The target, an antibiotic biosynthesis monooxygenase from Streptosporangiaceae: MTVRVLLRYRGSEDEIGAAFHTISRKLQGTPGLLGSELWRDIGDSRAFVVSSEWTSREAFDTWERGPDHKATTQPLRPYHDSAGGRAFELVEVVAAYR

The starting nanobody, numbered sequentially rather than by an antibody scheme: QVQLQESGGGLVQAGGSLRLSCAASGSITIIAAAGWYRQAPGKEREFVAGINYLNKTDYADSVKGRFTISRDNAKNTVYLQMNSLKPEDTAVYYCAVTDFFITYVGRDLEGELDYWGQGTQVTVSS

Predicted starting complex, target first:
């Protein structure tokens, strides 16, 4: 089953966007990574989500345990948004429509 | 700059309880994962307890059922509640934390923890 990783950030769109693009270039070709998106909250222009989609939990786990995980994601580290207790979410896609 | 302030250690009689606290300050904005480790004289540092952002926990077999790790991100603090203490629990206890999100716990977590406290002595008298 595919999984999604959701990470919440707060800050300027320019800085978060630049960090997201830097990370995304490094992630190209990662086994099992299907894609990633940067979401801006419509009601709060300083609130953002990075959503990545993975072919399986195992693919994500393999990458997470790999040597490059922390260095690759570091550019967004200063912007973590811990308010509300949902800075990080890992979910399985159990149903979808297009 | 990240600073960890450990507190709550000391001398306690066997069967007693202690609560260790580890407060993080400085440039760290979230404790995404944390662990407690201990080192007795003449022994290697060993894993005691770990917790990740999803609140999954793991414990060394020697402390299961007696120790509880918890985290309060509003206070940027990690706790270790130690009950039913034994003389063999005597050690320097270290907290360690990271602000990188990690979904596993246990001994594999140790290598991901970026910031380490200076340690607090726990002494359990018989």
């Amino acid at each position: 089953m595919t999984v999604r990783v959701l990470l919440r950030y707060r800050g300027s769109e320019d800085e978060i966007g630049a960090a997201f693009h830097t990370i995304s270039r490094k992630l190209q070709g990662t086994p099992g990574l299907l894609g990633s998106e940067l979401w801006r909250d419509i009601g709060d222009s300083r609130a953002f989500v990075v959503s990545s989609e993975w072919t399986s939990r195992e693919a994500f786990d393999t990458w997470e345990r790999g040597p490059d995980h922390k260095a690759t994601t570091q550019p967004l580290r200063p912007y973590h948004d811990s308010a509300g207790g949902r800075a990080f979410e890992l979910v399985e896609v159990v149903a979808a429509y297009r | 700059q990240v600073q960890l302030q450990e507190s709550g250690g000391g001398l306690v009689q066997a069967g007693g309880s202690l609560r260790l606290s580890c407060a993080a300050s400085g440039s760290i904005t979230i404790i995404a994962a944390a662990g407690w480790y201990r080192q007795a004289p003449g022994k290697e540092r060993e894993f005691v307890a770990g917790i990740n952002y999803l609140n999954k926990t793991d414990y060394a077999d020697s402390v299961k059922g007696r120790f509880t790790i918890s985290r309060d991100n509003a206070k940027n603090t990690v706790y270790l509640q130690m009950n039913s203490l034994k003389p063999e629990d005597t050690a320097v206890y270290y907290c360690a934390v990271t602000d990188f999100f990690i979904t596993y716990v246990g001994r594999d977590l140790e290598g991901e923890l970026d910031y380490w406290g200076q340690g607090t002595q726990v002494t359990v008298s018989s």

The target site has a helical side, carrying E64, R65, K70 and R77, and a neighboring patch formed by L7, H80, S82 and G85 to F88. The binder's CDR3 spans both, while CDR1 and CDR2 meet the patch. All structures and binding changes here come from computation, not measurement. Each mutant is compared with the current lead, initially the starting nanobody.

## F101→R/I102→L

Bearing the F101→R/I102→L substitutions, the binder is predicted to bind far less strongly. In CDR3, F101 rests against target L7, H80, A87 and F88, while I102 only grazes the target. The mutant has no reliable pose, but a charge probably suits that largely nonpolar patch poorly.

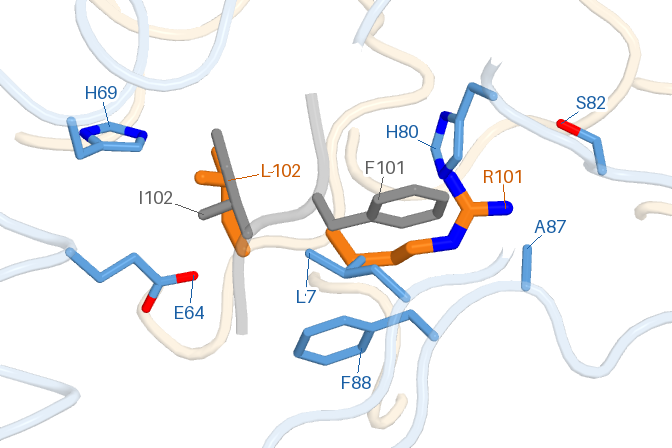
F101→R/I102→L near target L7, H80, A87 and F88, with old side chains gray, new ones orange and target residues blue. In every panel, a dashed line is a polar contact in that particular model; only those that persist from model to model count as bonds in the text.

## D99→H/F101→M

The way I see it, D99→H/F101→M is a predicted loss for binding. H99 trades the aspartate's salt bridge with target R77 for a hydrogen bond to its backbone. M101 keeps target H80 and F88 and adds S82, but loses L7 and A87. Either loss could matter, and new CDR3 contacts elsewhere do not compensate.

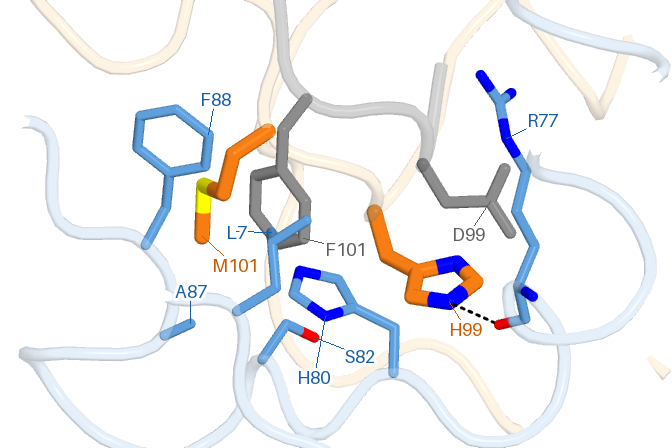
D99→H/F101→M with target L7, R77, H80 and F88.

## T98→K/F100→K

If T98→K/F100→K is applied, predicted binding drops sharply. In CDR3, T98 brushes target K70, and F100 lies against target K70, Q74 and R77. No dependable pose emerges, and I suspect the two lysines are repelled by this already positive surface.

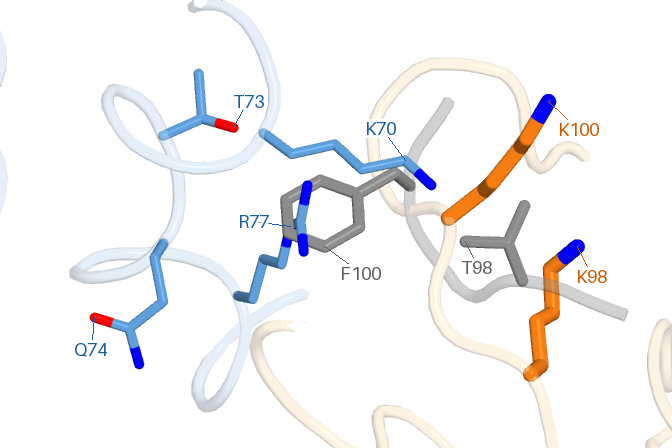
T98→K/F100→K beside target K70, Q74 and R77.

## Y53→K/T103→G

With Y53→K/T103→G, the binder is expected to bind much more weakly. Y53 in CDR2 hydrogen-bonds to the target backbone at G85, R86 and A87, and its ring meets target F88. T103 in CDR3 hydrogen-bonds to target E64 and also touches F88. The mutant's placement is uncertain, plausibly because two anchors go at once.

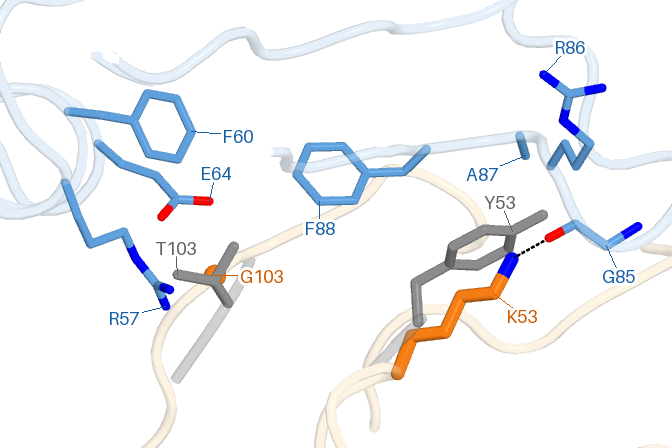
Y53→K/T103→G with target E64 and G85 to F88.

## F101→Y/Y115→S

I read F101→Y/Y115→S as a loss in modelled binding. Tyrosine keeps the ring at 101 but adds a hydroxyl, which the nonpolar patch may not accommodate. Y115 in CDR3 barely reaches target R77. Without a trustworthy pose, I cannot clear either substitution.

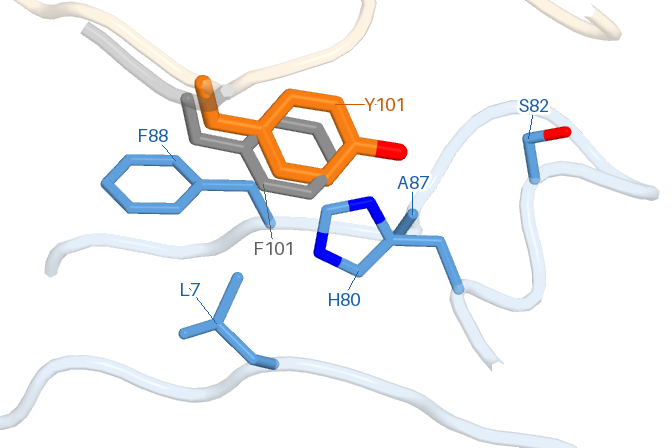
F101→Y among target L7, H80, A87 and F88.

## Y53→N/F101→S

Apply Y53→N/F101→S and computed binding goes down. Both smaller residues retain only target F88: the backbone hydrogen bonds from 53 disappear, as does the packing of 101 on target L7, H80 and A87. They seem too short to replace the rings.

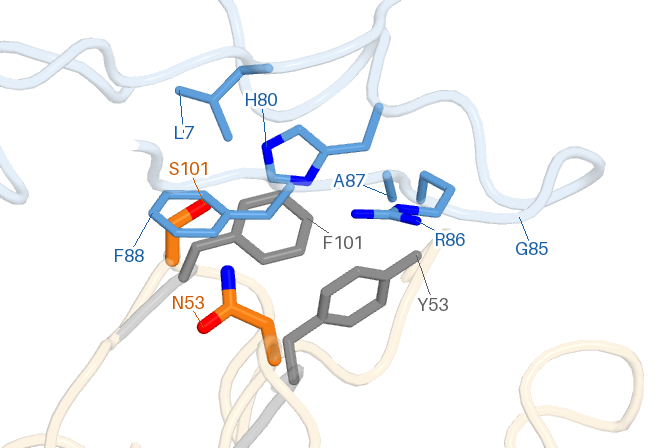
Y53→N/F101→S with target L7, H80 and G85 to F88.

## Y53→Q/L54→I/Y115→Q

Carrying Y53→Q/L54→I/Y115→Q, the binder is predicted to hold the target far less tightly. No convincing pose is found. I suspect the missing Y53 ring most, although branching at 54 could disturb the leucine's contact with target F88, and the peripheral Y115 changes too.

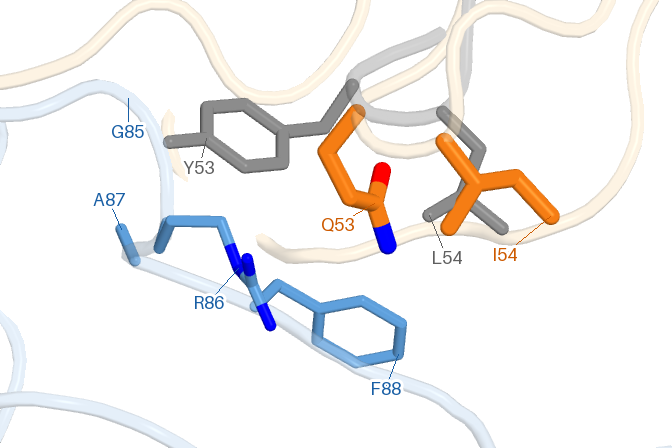
Y53→Q/L54→I beside target G85 to F88.

## D99→F/E112→Y

To my eye, D99→F/E112→Y is a large predicted loss. D99 pairs with target R77, and the backbone of E112 in CDR3 hydrogen-bonds to target K70. The mutant cannot be placed with confidence. Replacing two acids with bulky rings probably weakens attraction to this basic face.

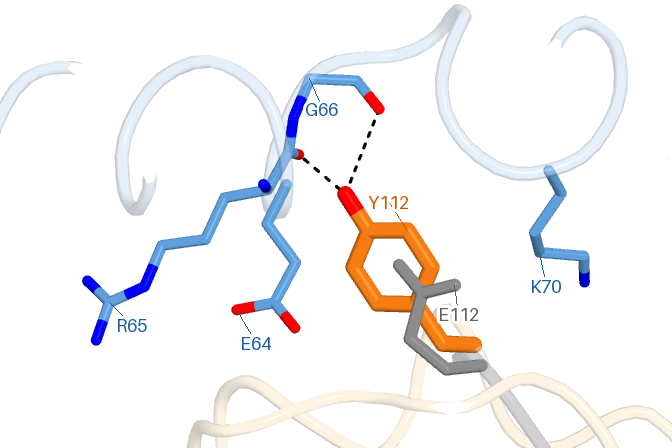
E112→Y near target E64, R65 and K70.

## F100→N/D108→E

If F100→N/D108→E is applied, binding is expected to go up. N100 gives up the ring's packing on target K70 and Q74, keeps R77, and adds hydrogen bonds to target H69 and T73. E108, also in CDR3, preserves the salt bridge to target R65. A neutral polar residue seems to suit 100, though glutamate's longer reach may contribute. This becomes the current lead.

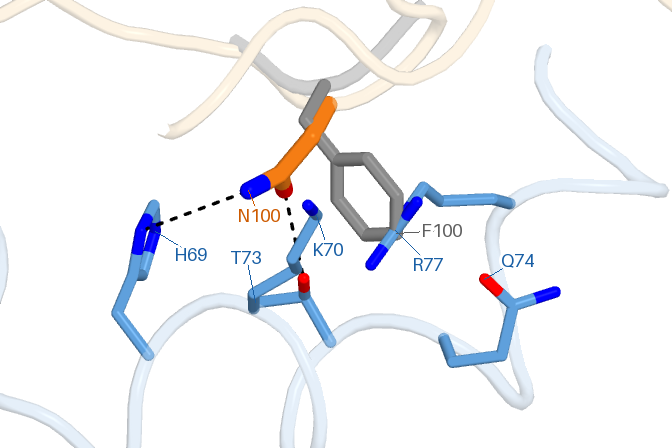
F100→N with target H69, K70, T73 and R77.

## I30→V/E108→D

Bearing I30→V/E108→D, the binder is predicted to bind less strongly. V30 in CDR1 touches target H80 and S82 as isoleucine does, and D108 still pairs with target R65. The visible cost is at binder Y53, which loses packing on target G85 and A87 and its bond to R86. Those contacts do not say which shortening is responsible.

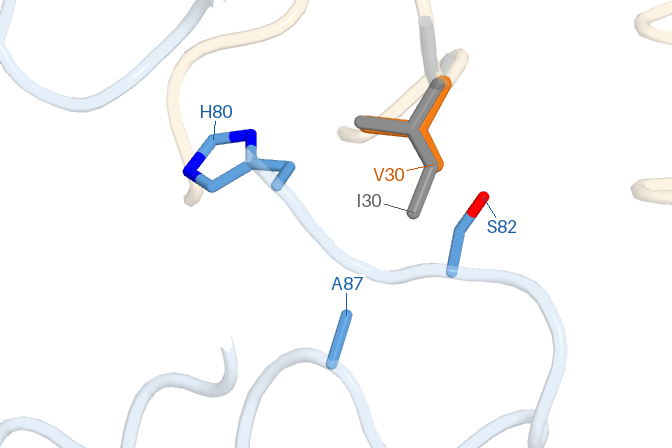
I30→V beside target H80, S82 and A87.

## I30→F/Y53→D

The way I see it, I30→F/Y53→D is a heavy loss for computed binding. F30 keeps target H80 and S82, but D53 retains only F88 and loses the tyrosine's backbone bonds. That looks like the main cost, despite binder N100 gaining contacts with target K70 and R77.

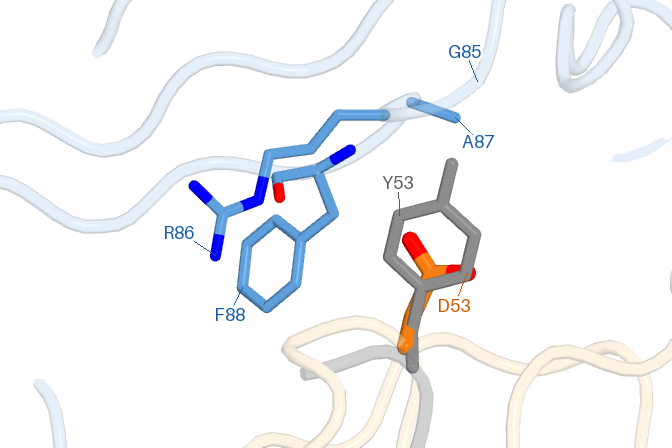
Y53→D against target G85 to F88.

## T29→N/N100→S

With T29→N/N100→S applied, predicted binding rises. T29 in CDR1 only skims the target, whereas N29 hydrogen-bonds to the backbone of target P78 and, through its own backbone, to target S82. S100 exchanges the bonds to target H69 and T73 for one to R77 and packs on K70, while binder E112 gains a salt bridge to K70. The new CDR1 anchor is a plausible contributor. Both substitutions enter the current lead.

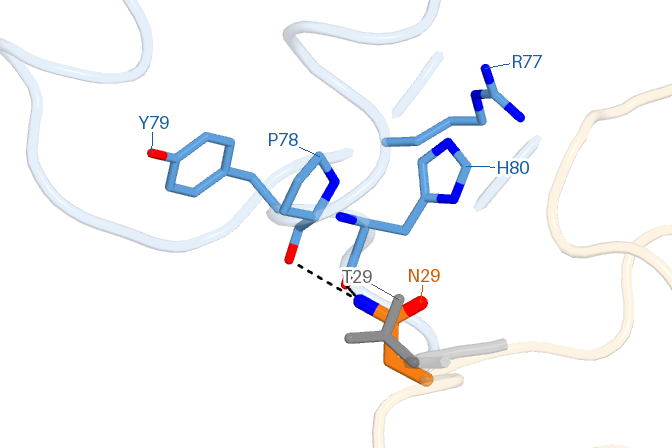
T29→N beside target R77 to H80.

## N29→D/I30→S

Given N29→D/I30→S, the binder is expected to bind far more weakly, with no reliable pose. Aspartate cannot donate the amide's hydrogen bond to the backbone of target P78, and serine offers little packing against target H80 and S82. Either could unseat CDR1.

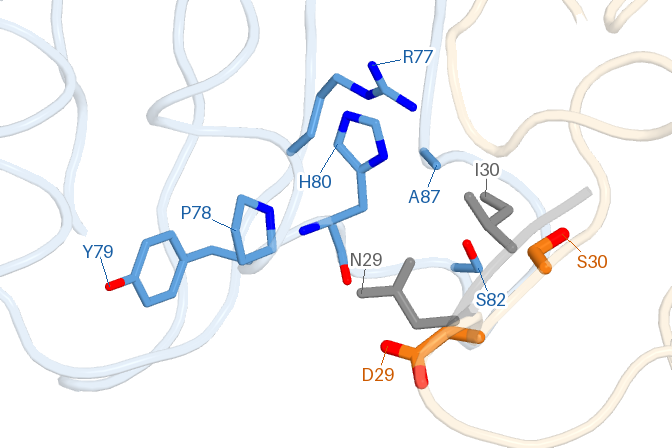
N29→D/I30→S with target P78, H80 and S82.

## N29→S/I102→S

I count N29→S/I102→S as a major predicted loss. S29 bonds to the backbone of target R77 but loses P78 and S82. The backbone of S102 gains a bond to target E64, yet binder Y53 loses its hold on target G85 and R86. The extra CDR3 bonds apparently cannot offset the loosening of CDR1 and CDR2.

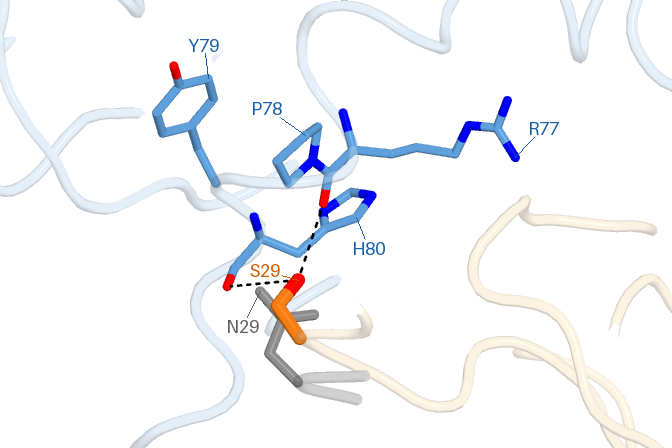
N29→S near target R77 to H80.

## I30→V/N55→G/S100→N

If I30→V/N55→G/S100→N is applied, modelled binding goes up. V30 keeps target H80 and S82, and position 55 in CDR2 has no stable contact before or after. N100 packs on target K70 and R77 without serine's hydrogen bond. Binder D99 and E112 even lose their salt bridges, so the contacts do not explain the gain. Glycine may ease the CDR2 turn, but that is a guess. All three join the current lead.

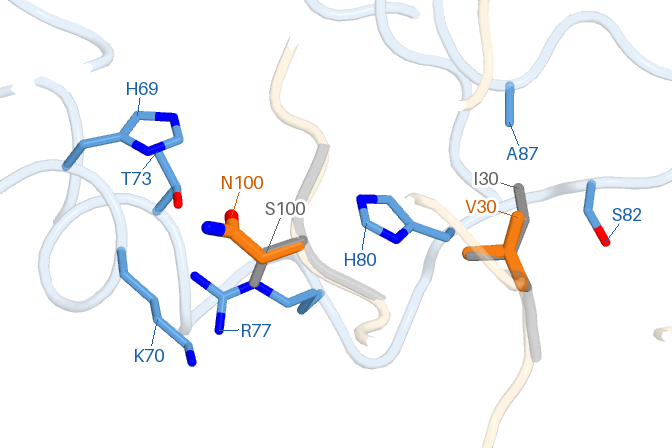
I30→V/S100→N with target K70, R77, H80 and S82.

## N29→S/E108→Y

Bearing N29→S/E108→Y, the binder is predicted to bind much less strongly. S29 keeps the lead's bonds to target R77 and S82 but again misses P78. Y108 loses the salt bridge to target R65 and finds no steady partner. Both losses probably count, even though binder D99 and D114 form salt bridges with target R77.

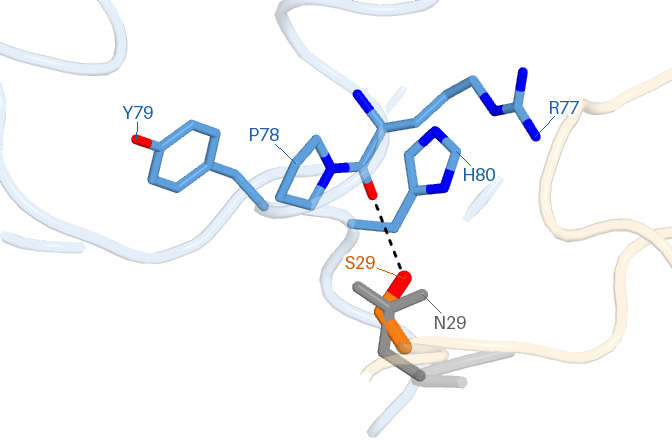
N29→S alongside target R77 to H80.

## What this target wants

The best design carries T29→N/I30→V/N55→G/F100→N/D108→E. It has a confidently modelled interface and is predicted to bind far better than the start.

Its sequence: QVQLQESGGGLVQAGGSLRLSCAASGSINVIAAAGWYRQAPGKEREFVAGINYLGKTDYADSVKGRFTISRDNAKNTVYLQMNSLKPEDTAVYYCAVTDNFITYVGRELEGELDYWGQGTQVTVSS

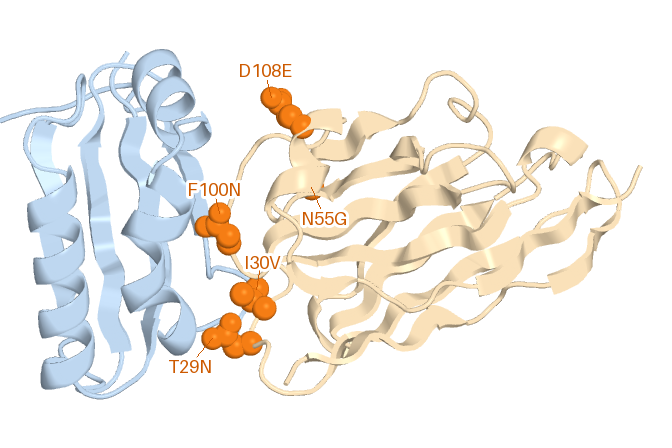
The final complex, with the target pale blue, the binder pale orange and side chains that differ from the start as orange spheres.

Since substitutions always come in groups, individual preferences are inferences. The predictions favor keeping binder Y53 on the target's G85 to A87 backbone and F101 against target L7, H80, A87 and F88, with L54 and T103 also covering F88. In CDR1 they favor asparagine at 29, reaching the backbone of target P78, beside valine or isoleucine at 30.

On the helical side, they favor a small, neutral polar residue at binder 100, T103 and Y104 against target E64, and glutamate at 108 for target R65. Acids at binder 99, 112 and 114 remain near target K70 and R77, though their salt bridges come and go. The predictions argue against adding positive charge to CDR3, swapping its acids for rings, or replacing Y53 or F101.